# Variants of an antibody Fv against SirA

The target was SirA, the sporulation inhibitor of replication protein from Bacillaceae: MRIYLIYLIEDEFAEYFYGRESKIVELFRAEKQSNGDLLEAIRNQIKYITRPLPYLDLHKHLSHSVENREFFIKGKTYCKESSHKKDRAELSIEERFLQLKAWGGYDSESSFFEALRKFDGRFLAMDMKHNHYGWVKPIKERKYV

The starting Fv, numbered sequentially along its heavy (H:) and light (L:) chains, was: VH: QVQLQESGPGLVKPSETLSLTCTVSGFPVTDYFNHWVRQAPGKGLEWLGVILPSGKAYYNTPFTSRLTISVDTSKNQFSLKLSSVTAADTAVYYCAREKVNGLEHWGQGTLVTVSS VL: EIVLTQSPDFQSVTPKEKVTITCRASQSVVLSLHWYQQKPDQSPKLLIKHGSTLESGIPSRFSGSGSGTDFTLTINSLEAEDAATYYCQQDLFLPTTFGQGTKLEIK

The two are predicted to dock like this:
């Protein structure tokens, strides 16, 4: 089972940390390993670099982007399940992050990543267990004249 | 071998613009985070700003209205312009390179004196 | 702005002694804290990056520890050539900042 935490990063910080994404990932890892006053300070820093998720826009987008008989909504969770039930993915929308759980082959979560790739914003996806992370949508390099 | 070298006038008159160039070799100027740091005589290090591989620059708060950092990719250089200088801007000016964590390569520094 | 406060400002030390310099950040910098050595009339030199990682070519008598807000630079057996000013720096958030410096002199 794979678990992705997916945050919407403020554009300025996405640009600043491009090529240095490990600093963002370490901030989220530190949140999981901290307590007391330090934990609260780290949470405030995460709030500073991220945006709250636009729930209504995301809901509409996901509903239109994942049209398949294998796709369904179960309570507050967006689900995709293959006809053989070996490949499954579940997406939930929280206040400041998406949680994506995937079972089976690595293409299980692909429909959700493709849908998010088409949504406006800079999503950083993190699989802390397997130490994988990356931008859902490629950040285009700007040229200066 | 990686090298950074500052160049520019050592004496600047008050109210004028301080202009420095950092010439880099051993790496493309566009592949790293390139910083300017200064040190007033007998004082500590003061960060001035950084220019990113994208060409975007960020400045320390006291300098946002007076400081411009730019890059010339054809000459493999990045530059500093600090306008409206006073005696308080007298310092050794360093350019430095960052990849991810810390300033791993520094220039030798150049003293700029602001005096009539 | 994240303020870095070093302790002590100045220390006179005997060779072979263990020396400890601290850096306290006004907010968490996680592991984005770096240490520099500056000898008289020289450019600063990166010693320790990312809290505890020794930069290539730096003697093993230097070590760094800490995370979050409290960091320590340690020189386990001081050498005469270690007489210098030491700075911490954070680069997690802009503006990146330096500590005020700690000057070490040899008795």
């Amino acid at each position: 089972m794979r678990i992705y935490l997916i945050y919407l990063i403020e554009d300025e910080f996405a640009e600043y940390f491009y090529g240095r994404e490990s600093k963002i990932v370490e901030l989220f890892r530190a949140e999981k390993q901290s307590n007391g006053d330090l934990l609260e300070a780290i949470r405030n820093q995460i709030k500073y670099i991220t945006r709250p998720l636009p729930y209504l826009d995301l809901h509409k987008h996901l509903s239109h982007s994942v049209e398949n008989r294998e796709f369904f909504i179960k309570g507050k969770t967006y689900c995709k399940e293959s006809s053989h039930k070996k490949d499954r993915a579940e997406l939930s929308i929280e206040e400041r992050f998406l949680q994506l759980k995937a079972w089976g082959g690595y293409d299980s979560e692909s429909s959700f990543f493709e849908a998010l790739r088409k949504f406006d914003g800079r999503f950083l996806a993190m699989d802390m267990k397997h130490n994988h992370y990356g931008w859902v949508k490629p950040i285009k390099e700007r040229k200066y004249v | 071998q990686v090298q950074l070298q500052e160049s520019g006038p050592g004496l600047v008159k008050p109210s004028e613009t301080l202009s420095l160039t950092c010439t880099v070799s051993g790496f493309p100027v566009t592949d790293y985070f390139n910083h300017w740091v200064r040190q007033a005589p007998g004082k500590g290090l003061e960060w001035l700003g950084v220019i990113l591989p994208s060409g975007k620059a960020y400045y320390n708060t006291p300098f946002t209205s007076r400081l411009t950092i730019s890059v010339d990719t054809s000459k493999n250089q990045f530059s500093l312009k600090l306008s409206s200088v006073t005696a308080a801007d007298t310092a050794v000016y360093y350019c430095a390179r960052e990849k991810v964590n810390g300033l791993e390569h520094w220039g030798q520094g150049t003293l700029v004196t602001v005096s009539s | 702005e994240i303020v870095l406060t070093q302790s002590p400002d100045f220390q006179s030390v005997t060779p072979k002694e263990k020396v400890t310099i601290t850096c306290r950040a006004s907010q968490s910098v996680v592991l984005s804290l770096h240490w520099y050595q500056q000898k008289p009339d020289q450019s600063p030199k990166l010693l320790i990056k990312h809290g505890s990682t020794l930069e290539s070519g730096i003697p093993s008598r230097f070590s760094g520890s800490g995370s979050g807000t409290d960091f320590t630079l340690t020189i386990n057996s001081l050498e005469a050539e270690d007489a210098a000013t030491y700075y911490c720096q954070q680069d997690l958030f802009l503006p990146t900042t330096f500590g005020q410096g700690t000057k070490l002199e040899i008795k």

All structures and binding outcomes here were predicted, and none was checked by experiment.

## Candidate 1: H:Tyr58Asn/L:Leu92Trp

H:Tyr58Asn/L:Leu92Trp was expected to weaken the complex greatly, so the starting design remained the incumbent, the best so far. H:Tyr58 had rested against target Glu12, and L:Leu92 against target Phe17. The candidate could not be placed reliably on SirA. Tryptophan may have been too bulky for the leucine's site, although the lost tyrosine could also have mattered.

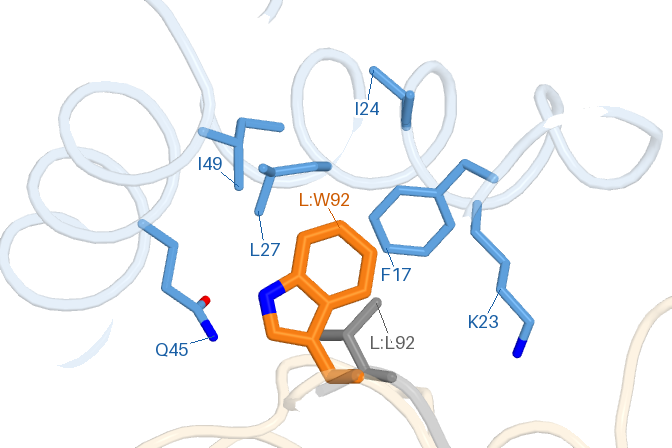
L:Leu92Trp is shown with the old side chain gray, the new one orange and target residues blue, including Phe17, Leu27 and Ile49. Only one of the repeated predictions is pictured each time, with dashes for its possible hydrogen bonds; some don't hold up in repeat predictions, and the text doesn't count them.

## Candidate 2: H:Tyr58Leu/L:Leu92Phe

Relative to the incumbent, H:Tyr58Leu/L:Leu92Phe weakened the predicted association. No dependable binding geometry emerged. Both new side chains were hydrophobic, which suggested that nonpolar character alone could not replace the original fit against target Glu12 and Phe17.

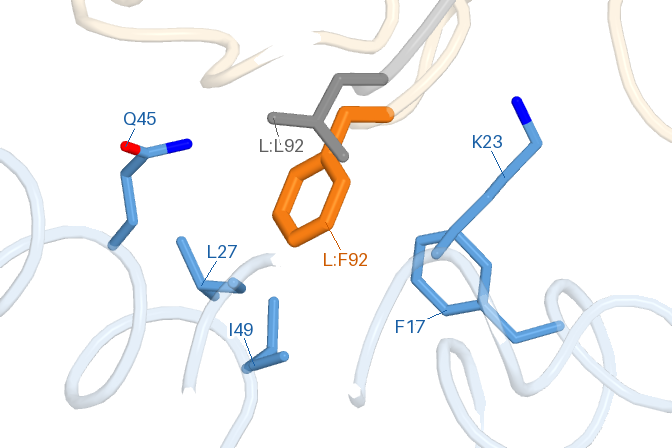
L:Leu92Phe is shown with target Phe17, Leu27 and Ile49.

## Candidate 3: L:Val30Ile/L:Asp91Arg

The L:Val30Ile/L:Asp91Arg variant was predicted to bind less strongly. L:Val30 had touched target Glu26, Leu27 and Ala30, while L:Asp91 had formed a salt bridge with target Lys23. The Fv now sat differently, with L:Ile30 against target Ser63 and His64, and L:Arg91 hydrogen-bonded to the target backbone at Arg69 and Phe71. A positive charge facing Lys23 plausibly disfavored the original site.

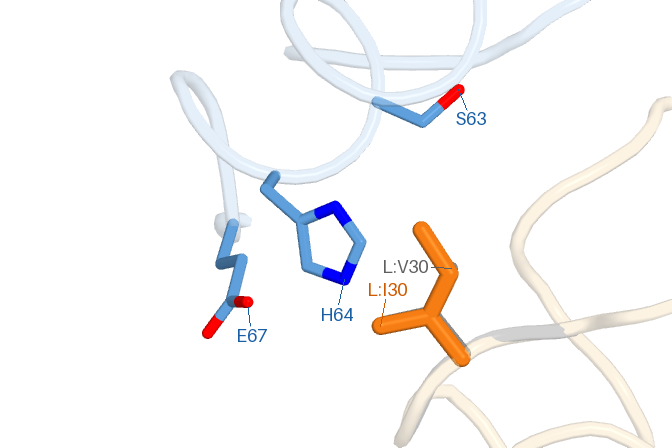
L:Val30Ile is shown with target Ser63, His64 and Glu67, the old binder superimposed on the new pose.

## Candidate 4: L:Ser28Thr/L:His50Tyr

L:Ser28Thr/L:His50Tyr was expected to weaken the complex. L:Thr28 kept the backbone hydrogen bond to target Gln45 and also reached target Leu38. However, L:His50 had lain against target Glu26 and hydrogen-bonded to it, whereas tyrosine only grazed target Ser22 and Lys23. L:Phe93 also lost target Tyr48. These losses apparently outweighed new heavy-chain contacts with target Tyr144.

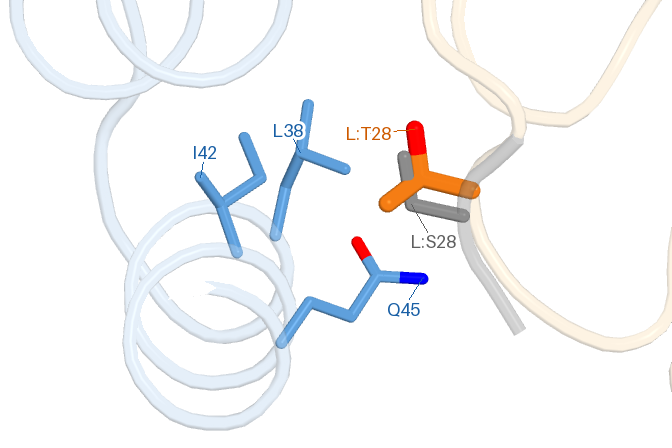
L:Ser28Thr is shown with target Leu38, Ile42 and Gln45.

## Candidate 5: H:Leu52Met/H:Tyr58Lys

Compared with the incumbent, H:Leu52Met/H:Tyr58Lys strengthened the modelled association, and both edits were carried forward. Where H:Leu52 had only brushed target Glu15 and Tyr16, methionine settled against both and made a backbone hydrogen bond to target Tyr144. H:Lys58 kept the contact with target Glu12, and its charge may have suited this acidic patch, though no salt bridge appeared. Elsewhere, H:Asp31 gained a salt bridge with target Lys140, and H:Phe33 met target Tyr16. Neither edit could be credited alone.

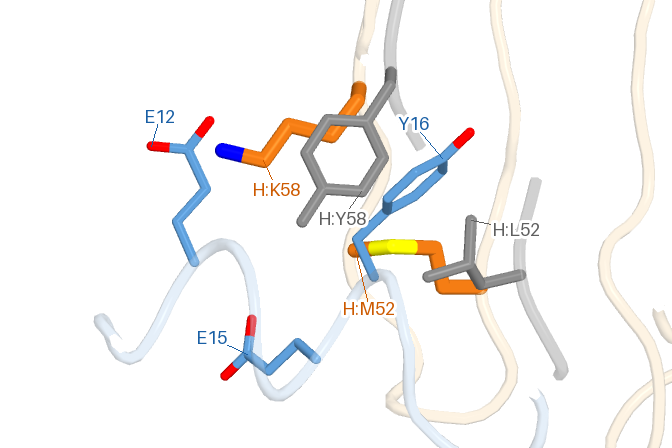
H:Leu52Met/H:Tyr58Lys is shown with target Glu12, Glu15 and Tyr16.

## Candidate 6: H:Thr30Lys/L:Asp91Glu

The H:Thr30Lys/L:Asp91Glu variant was predicted to bind far less strongly than the new incumbent. H:Thr30 had touched target Tyr144, and L:Asp91 had combined a backbone hydrogen bond to target Tyr16 with its salt bridge to Lys23. The candidate had no credible placement. Glutamate preserved the charge, so its extra length, or the lysine at H:30, may have been responsible.

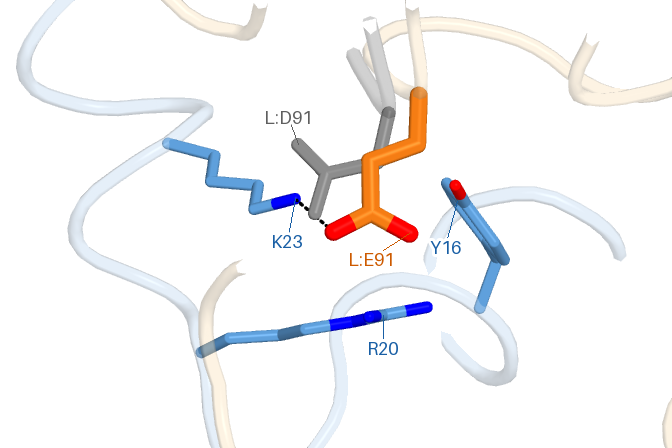
L:Asp91Glu is shown with target Tyr16, Arg20 and Lys23.

## Candidate 7: L:Ser32Asp/L:Phe93Val

L:Ser32Asp/L:Phe93Val was expected to weaken the complex severely. L:Ser32 had hydrogen-bonded to target Lys23, and L:Phe93 had lain against target Gln45 and Ile49. The new geometry was too uncertain to interpret. Valine probably lacked the ring's reach, and aspartate may have put too much negative charge near L:Asp91.

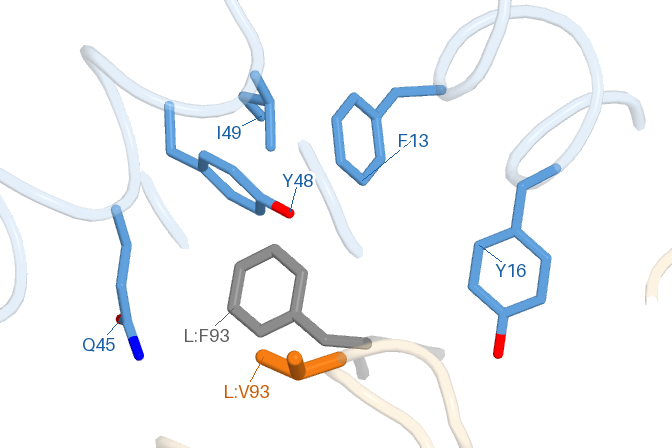
L:Phe93Val is shown with target Phe13, Gln45, Tyr48 and Ile49, the variant superimposed on the earlier pose.

## Candidate 8: H:Phe33Gln/H:Pro53Ser

Relative to the incumbent, H:Phe33Gln/H:Pro53Ser strengthened the predicted association, and both edits were kept. H:Phe33 had simply leaned on target Tyr16 and Arg20. Glutamine still touched Tyr16, and it added hydrogen bonds to that residue's backbone and to Arg20. H:Ser53 retained the proline's backbone hydrogen bond to target Tyr144. An amide, able to donate and accept hydrogen bonds, plausibly suited this site, but its effect was not isolated.

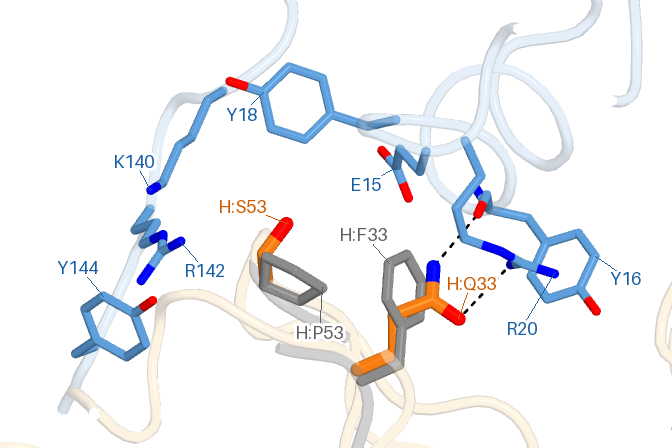
H:Phe33Gln/H:Pro53Ser is shown with target Tyr16, Arg20 and Tyr144.

## Candidate 9: H:Gly55Asn/H:Lys56Asn

The H:Gly55Asn/H:Lys56Asn variant was predicted to bind much less strongly. H:Lys56 had formed a salt bridge with target Glu15; asparagine stayed in contact but offered a hydrogen bond without the complementary charge. H:Gly55 had skimmed target Tyr144, and its replacement found no lasting partner. The cost may have come from losing the ion pair, the glycine's backbone freedom, or both.

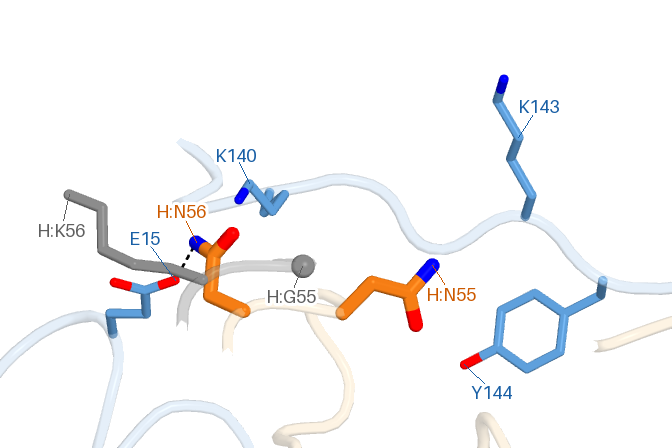
H:Gly55Asn/H:Lys56Asn is shown with target Glu15 and Tyr144.

## Candidate 10: H:Ser54Arg/L:Phe93Met

H:Ser54Arg/L:Phe93Met was expected to weaken the complex greatly. H:Ser54 had scarcely reached SirA, whereas arginine lay along target Tyr18 and Ile139 to Glu141, hydrogen-bonding to the backbone of Ile139 and Lys140. L:Phe93 had spanned target Gln45, Tyr48 and Ile49, but methionine kept only Tyr48. In addition, H:Gln33 lost its hydrogen bond to target Arg20, L:Val30 left target Glu26, and L:Leu92 left target Phe17. Gains on the target's loops seemingly could not repay losses that fell mostly on its helices.

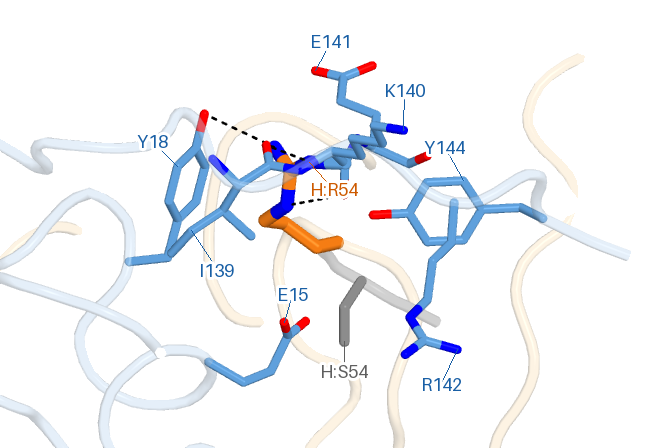
H:Ser54Arg is shown with target Tyr18, Ile139, Lys140 and Glu141.

## Candidate 11: L:Asp91Glu/L:Leu92Ile

Against the incumbent, L:Asp91Glu/L:Leu92Ile sharply weakened the computed association. The original pair had engaged target Tyr16, Phe17 and Lys23, and the candidate found no trustworthy orientation. Both edits were conservative, one lengthening an acid and the other moving a branch point, so this part of the interface appeared sensitive to exact shape.

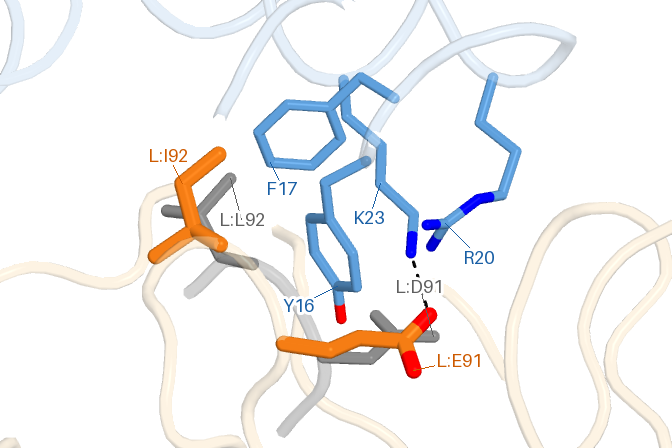
L:Asp91Glu/L:Leu92Ile is shown with target Tyr16, Phe17, Arg20 and Lys23.

## Candidate 12: H:Ser53Gly/L:Leu92Tyr

The H:Ser53Gly/L:Leu92Tyr variant was predicted to bind far less strongly. H:Ser53 had made a backbone hydrogen bond to target Tyr144, and L:Leu92 had touched target Phe17. As with tryptophan and phenylalanine at L:92, no reliable complex emerged. Crowding by the ring was a reasonable inference, although glycine could also have loosened the heavy-chain loop.

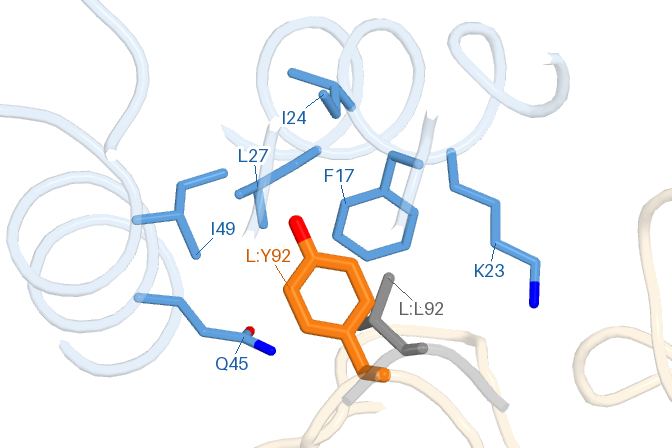
L:Leu92Tyr is shown with target Phe17, Leu27 and Ile49.

## Candidate 13: H:Thr30Tyr/L:Ser32Gln

H:Thr30Tyr/L:Ser32Gln was expected to give a much weaker complex. Tyrosine lost the threonine's contact with target Tyr144 and found no steady substitute. L:Ser32 had hydrogen-bonded to target Lys23, whereas glutamine lay against it and bonded to target Glu26. Lys23 exchanged its hydrogen bond with H:Asn101 for a salt bridge with H:Glu98 and a backbone hydrogen bond with H:Val100, which no longer rested on target Arg20. This mixture of gains and losses did not readily explain so large a decline.

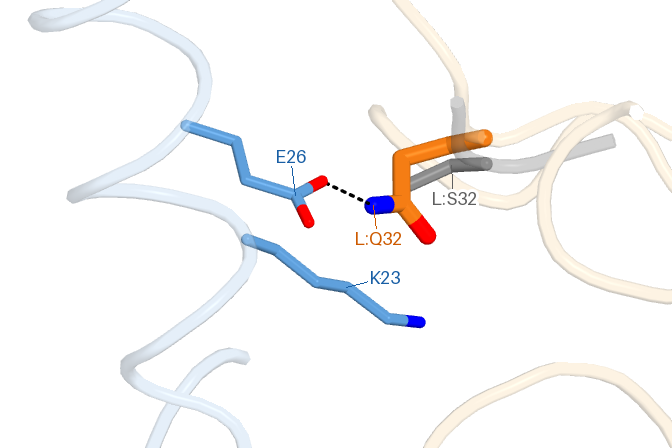
L:Ser32Gln is shown with target Lys23 and Glu26.

## Candidate 14: H:Ser54Asn/L:Phe93Ile

Relative to the incumbent, H:Ser54Asn/L:Phe93Ile greatly weakened the predicted association. The Fv could not be positioned with confidence. H:Ser54 had only grazed target Glu15 and Lys143, so the likelier cause was removal of the ring lying across target Gln45, Tyr48 and Ile49. That reading agreed with the candidates carrying valine or methionine at L:93.

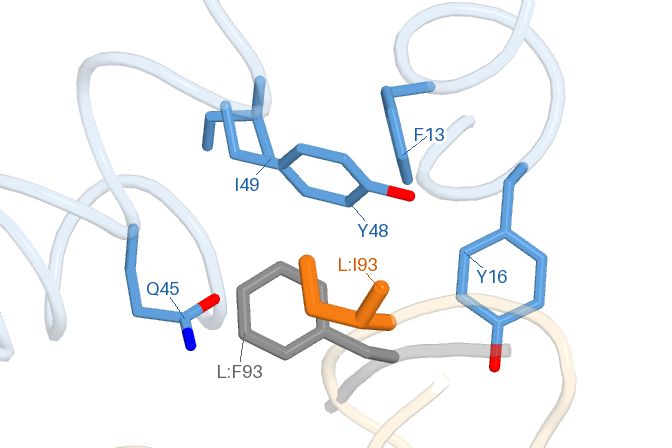
L:Phe93Ile is shown with target Phe13, Gln45, Tyr48 and Ile49.

## Candidate 15: H:Met52Leu/H:Ser54Val

The H:Met52Leu/H:Ser54Val variant was predicted to bind more strongly and became the incumbent. Unlike serine, H:Val54 fitted closely against target Glu15, Tyr18 and Lys140. The restored H:Leu52 kept target Tyr16 but gave up Glu15. H:Gln33 traded its hydrogen bonds for simple contact with target Arg20, and H:Lys58 left target Glu12. The valine's added nonpolar surface may have outweighed these losses, though the edits were not separated.

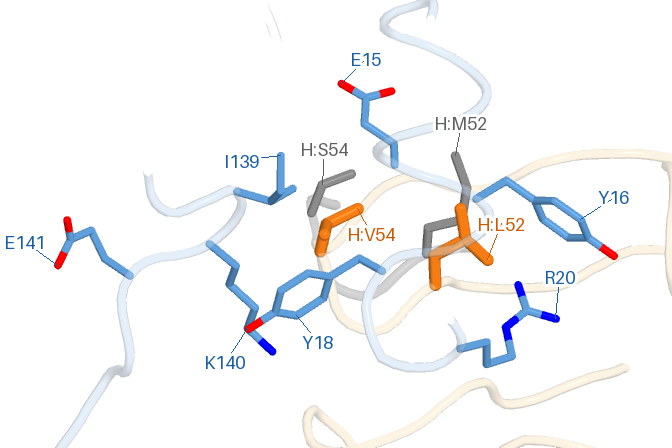
H:Met52Leu/H:Ser54Val is shown with target Glu15, Tyr16, Tyr18 and Lys140.

## Candidate 16: H:Ser53Pro/H:Glu98Met

H:Ser53Pro/H:Glu98Met was expected to strengthen the complex, and both edits were kept. The restored proline preserved the serine's backbone hydrogen bond, by now to target Lys140, and added contact with target Tyr18. H:Met98 stayed against target Arg20 without the glutamate's salt bridge. H:Gln33 regained target Tyr16 and the hydrogen bond to its backbone, and H:Leu52 regained target Glu15. Meanwhile H:Val54 left Tyr18, and H:Gln33 and H:Val100 stopped leaning on Arg20. The salt bridge appeared dispensable, perhaps because L:Asp91 paired with Arg20 in this complex.

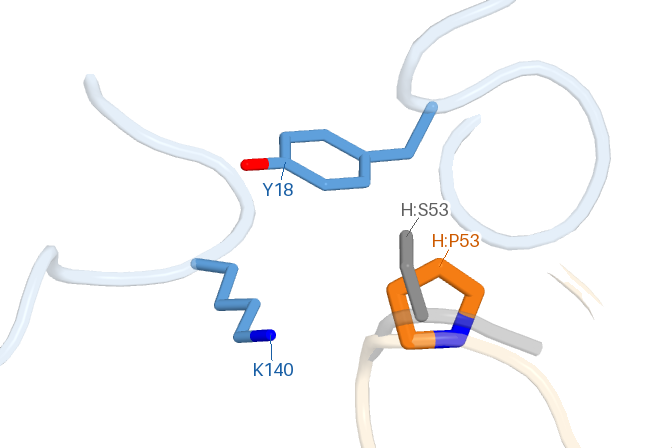
H:Ser53Pro is shown with target Tyr18 and Lys140.

## The resulting design: H:Phe33Gln/H:Ser54Val/H:Tyr58Lys/H:Glu98Met

Candidate 16 was the best overall, with a confidently modelled interface and far better predicted binding than the start. Positions H:52 and H:53 had returned to their starting residues, and the light chain was unchanged.

Its sequence was: VH: QVQLQESGPGLVKPSETLSLTCTVSGFPVTDYQNHWVRQAPGKGLEWLGVILPVGKAKYNTPFTSRLTISVDTSKNQFSLKLSSVTAADTAVYYCARMKVNGLEHWGQGTLVTVSS VL: EIVLTQSPDFQSVTPKEKVTITCRASQSVVLSLHWYQQKPDQSPKLLIKHGSTLESGIPSRFSGSGSGTDFTLTINSLEAEDAATYYCQQDLFLPTTFGQGTKLEIK

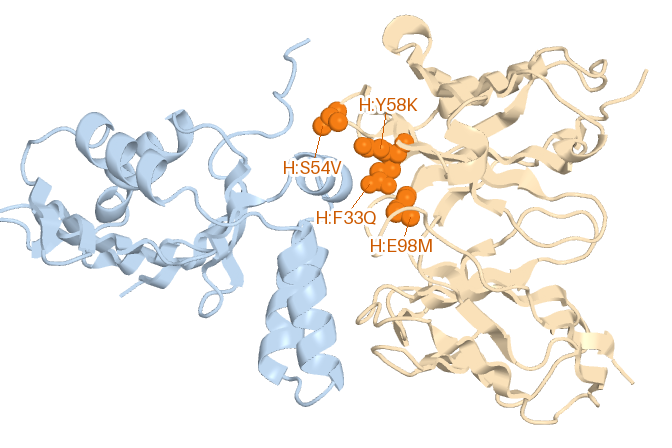
The whole final complex is shown with the target pale blue, the binder pale orange and side chains differing from the start as orange spheres.

## What SirA wanted from a binder

Because edits came in pairs, preferences at single positions remained inferences. On the light chain, the predictions favored exact fit: a short acid at L:91 for target Arg20 and Lys23, leucine at L:92 for target Phe17, and an aromatic ring at L:93 for target Phe13, Gln45, Tyr48 and Ile49. Small, polar L:Ser32 and the imidazole of L:His50 supplied hydrogen bonds to target Lys23 and Glu26, respectively.

On the heavy chain, they favored a positive charge at H:56 for target Glu15, an amide at H:33 for the backbone of target Tyr16, and compact nonpolar residues at H:52 to H:54 against target Glu15, Tyr16 and Tyr18. Methionine served at H:98 beside target Arg20.

The predictions disfavored candidates that lengthened or reversed the charge of L:Asp91, put a ring or isoleucine at L:92, removed the ring at L:93, enlarged L:Ser32 or H:Thr30, or neutralized H:Lys56. New contacts on the target's loops accompanied better predicted binding only when the light chain's hold on the helices was preserved.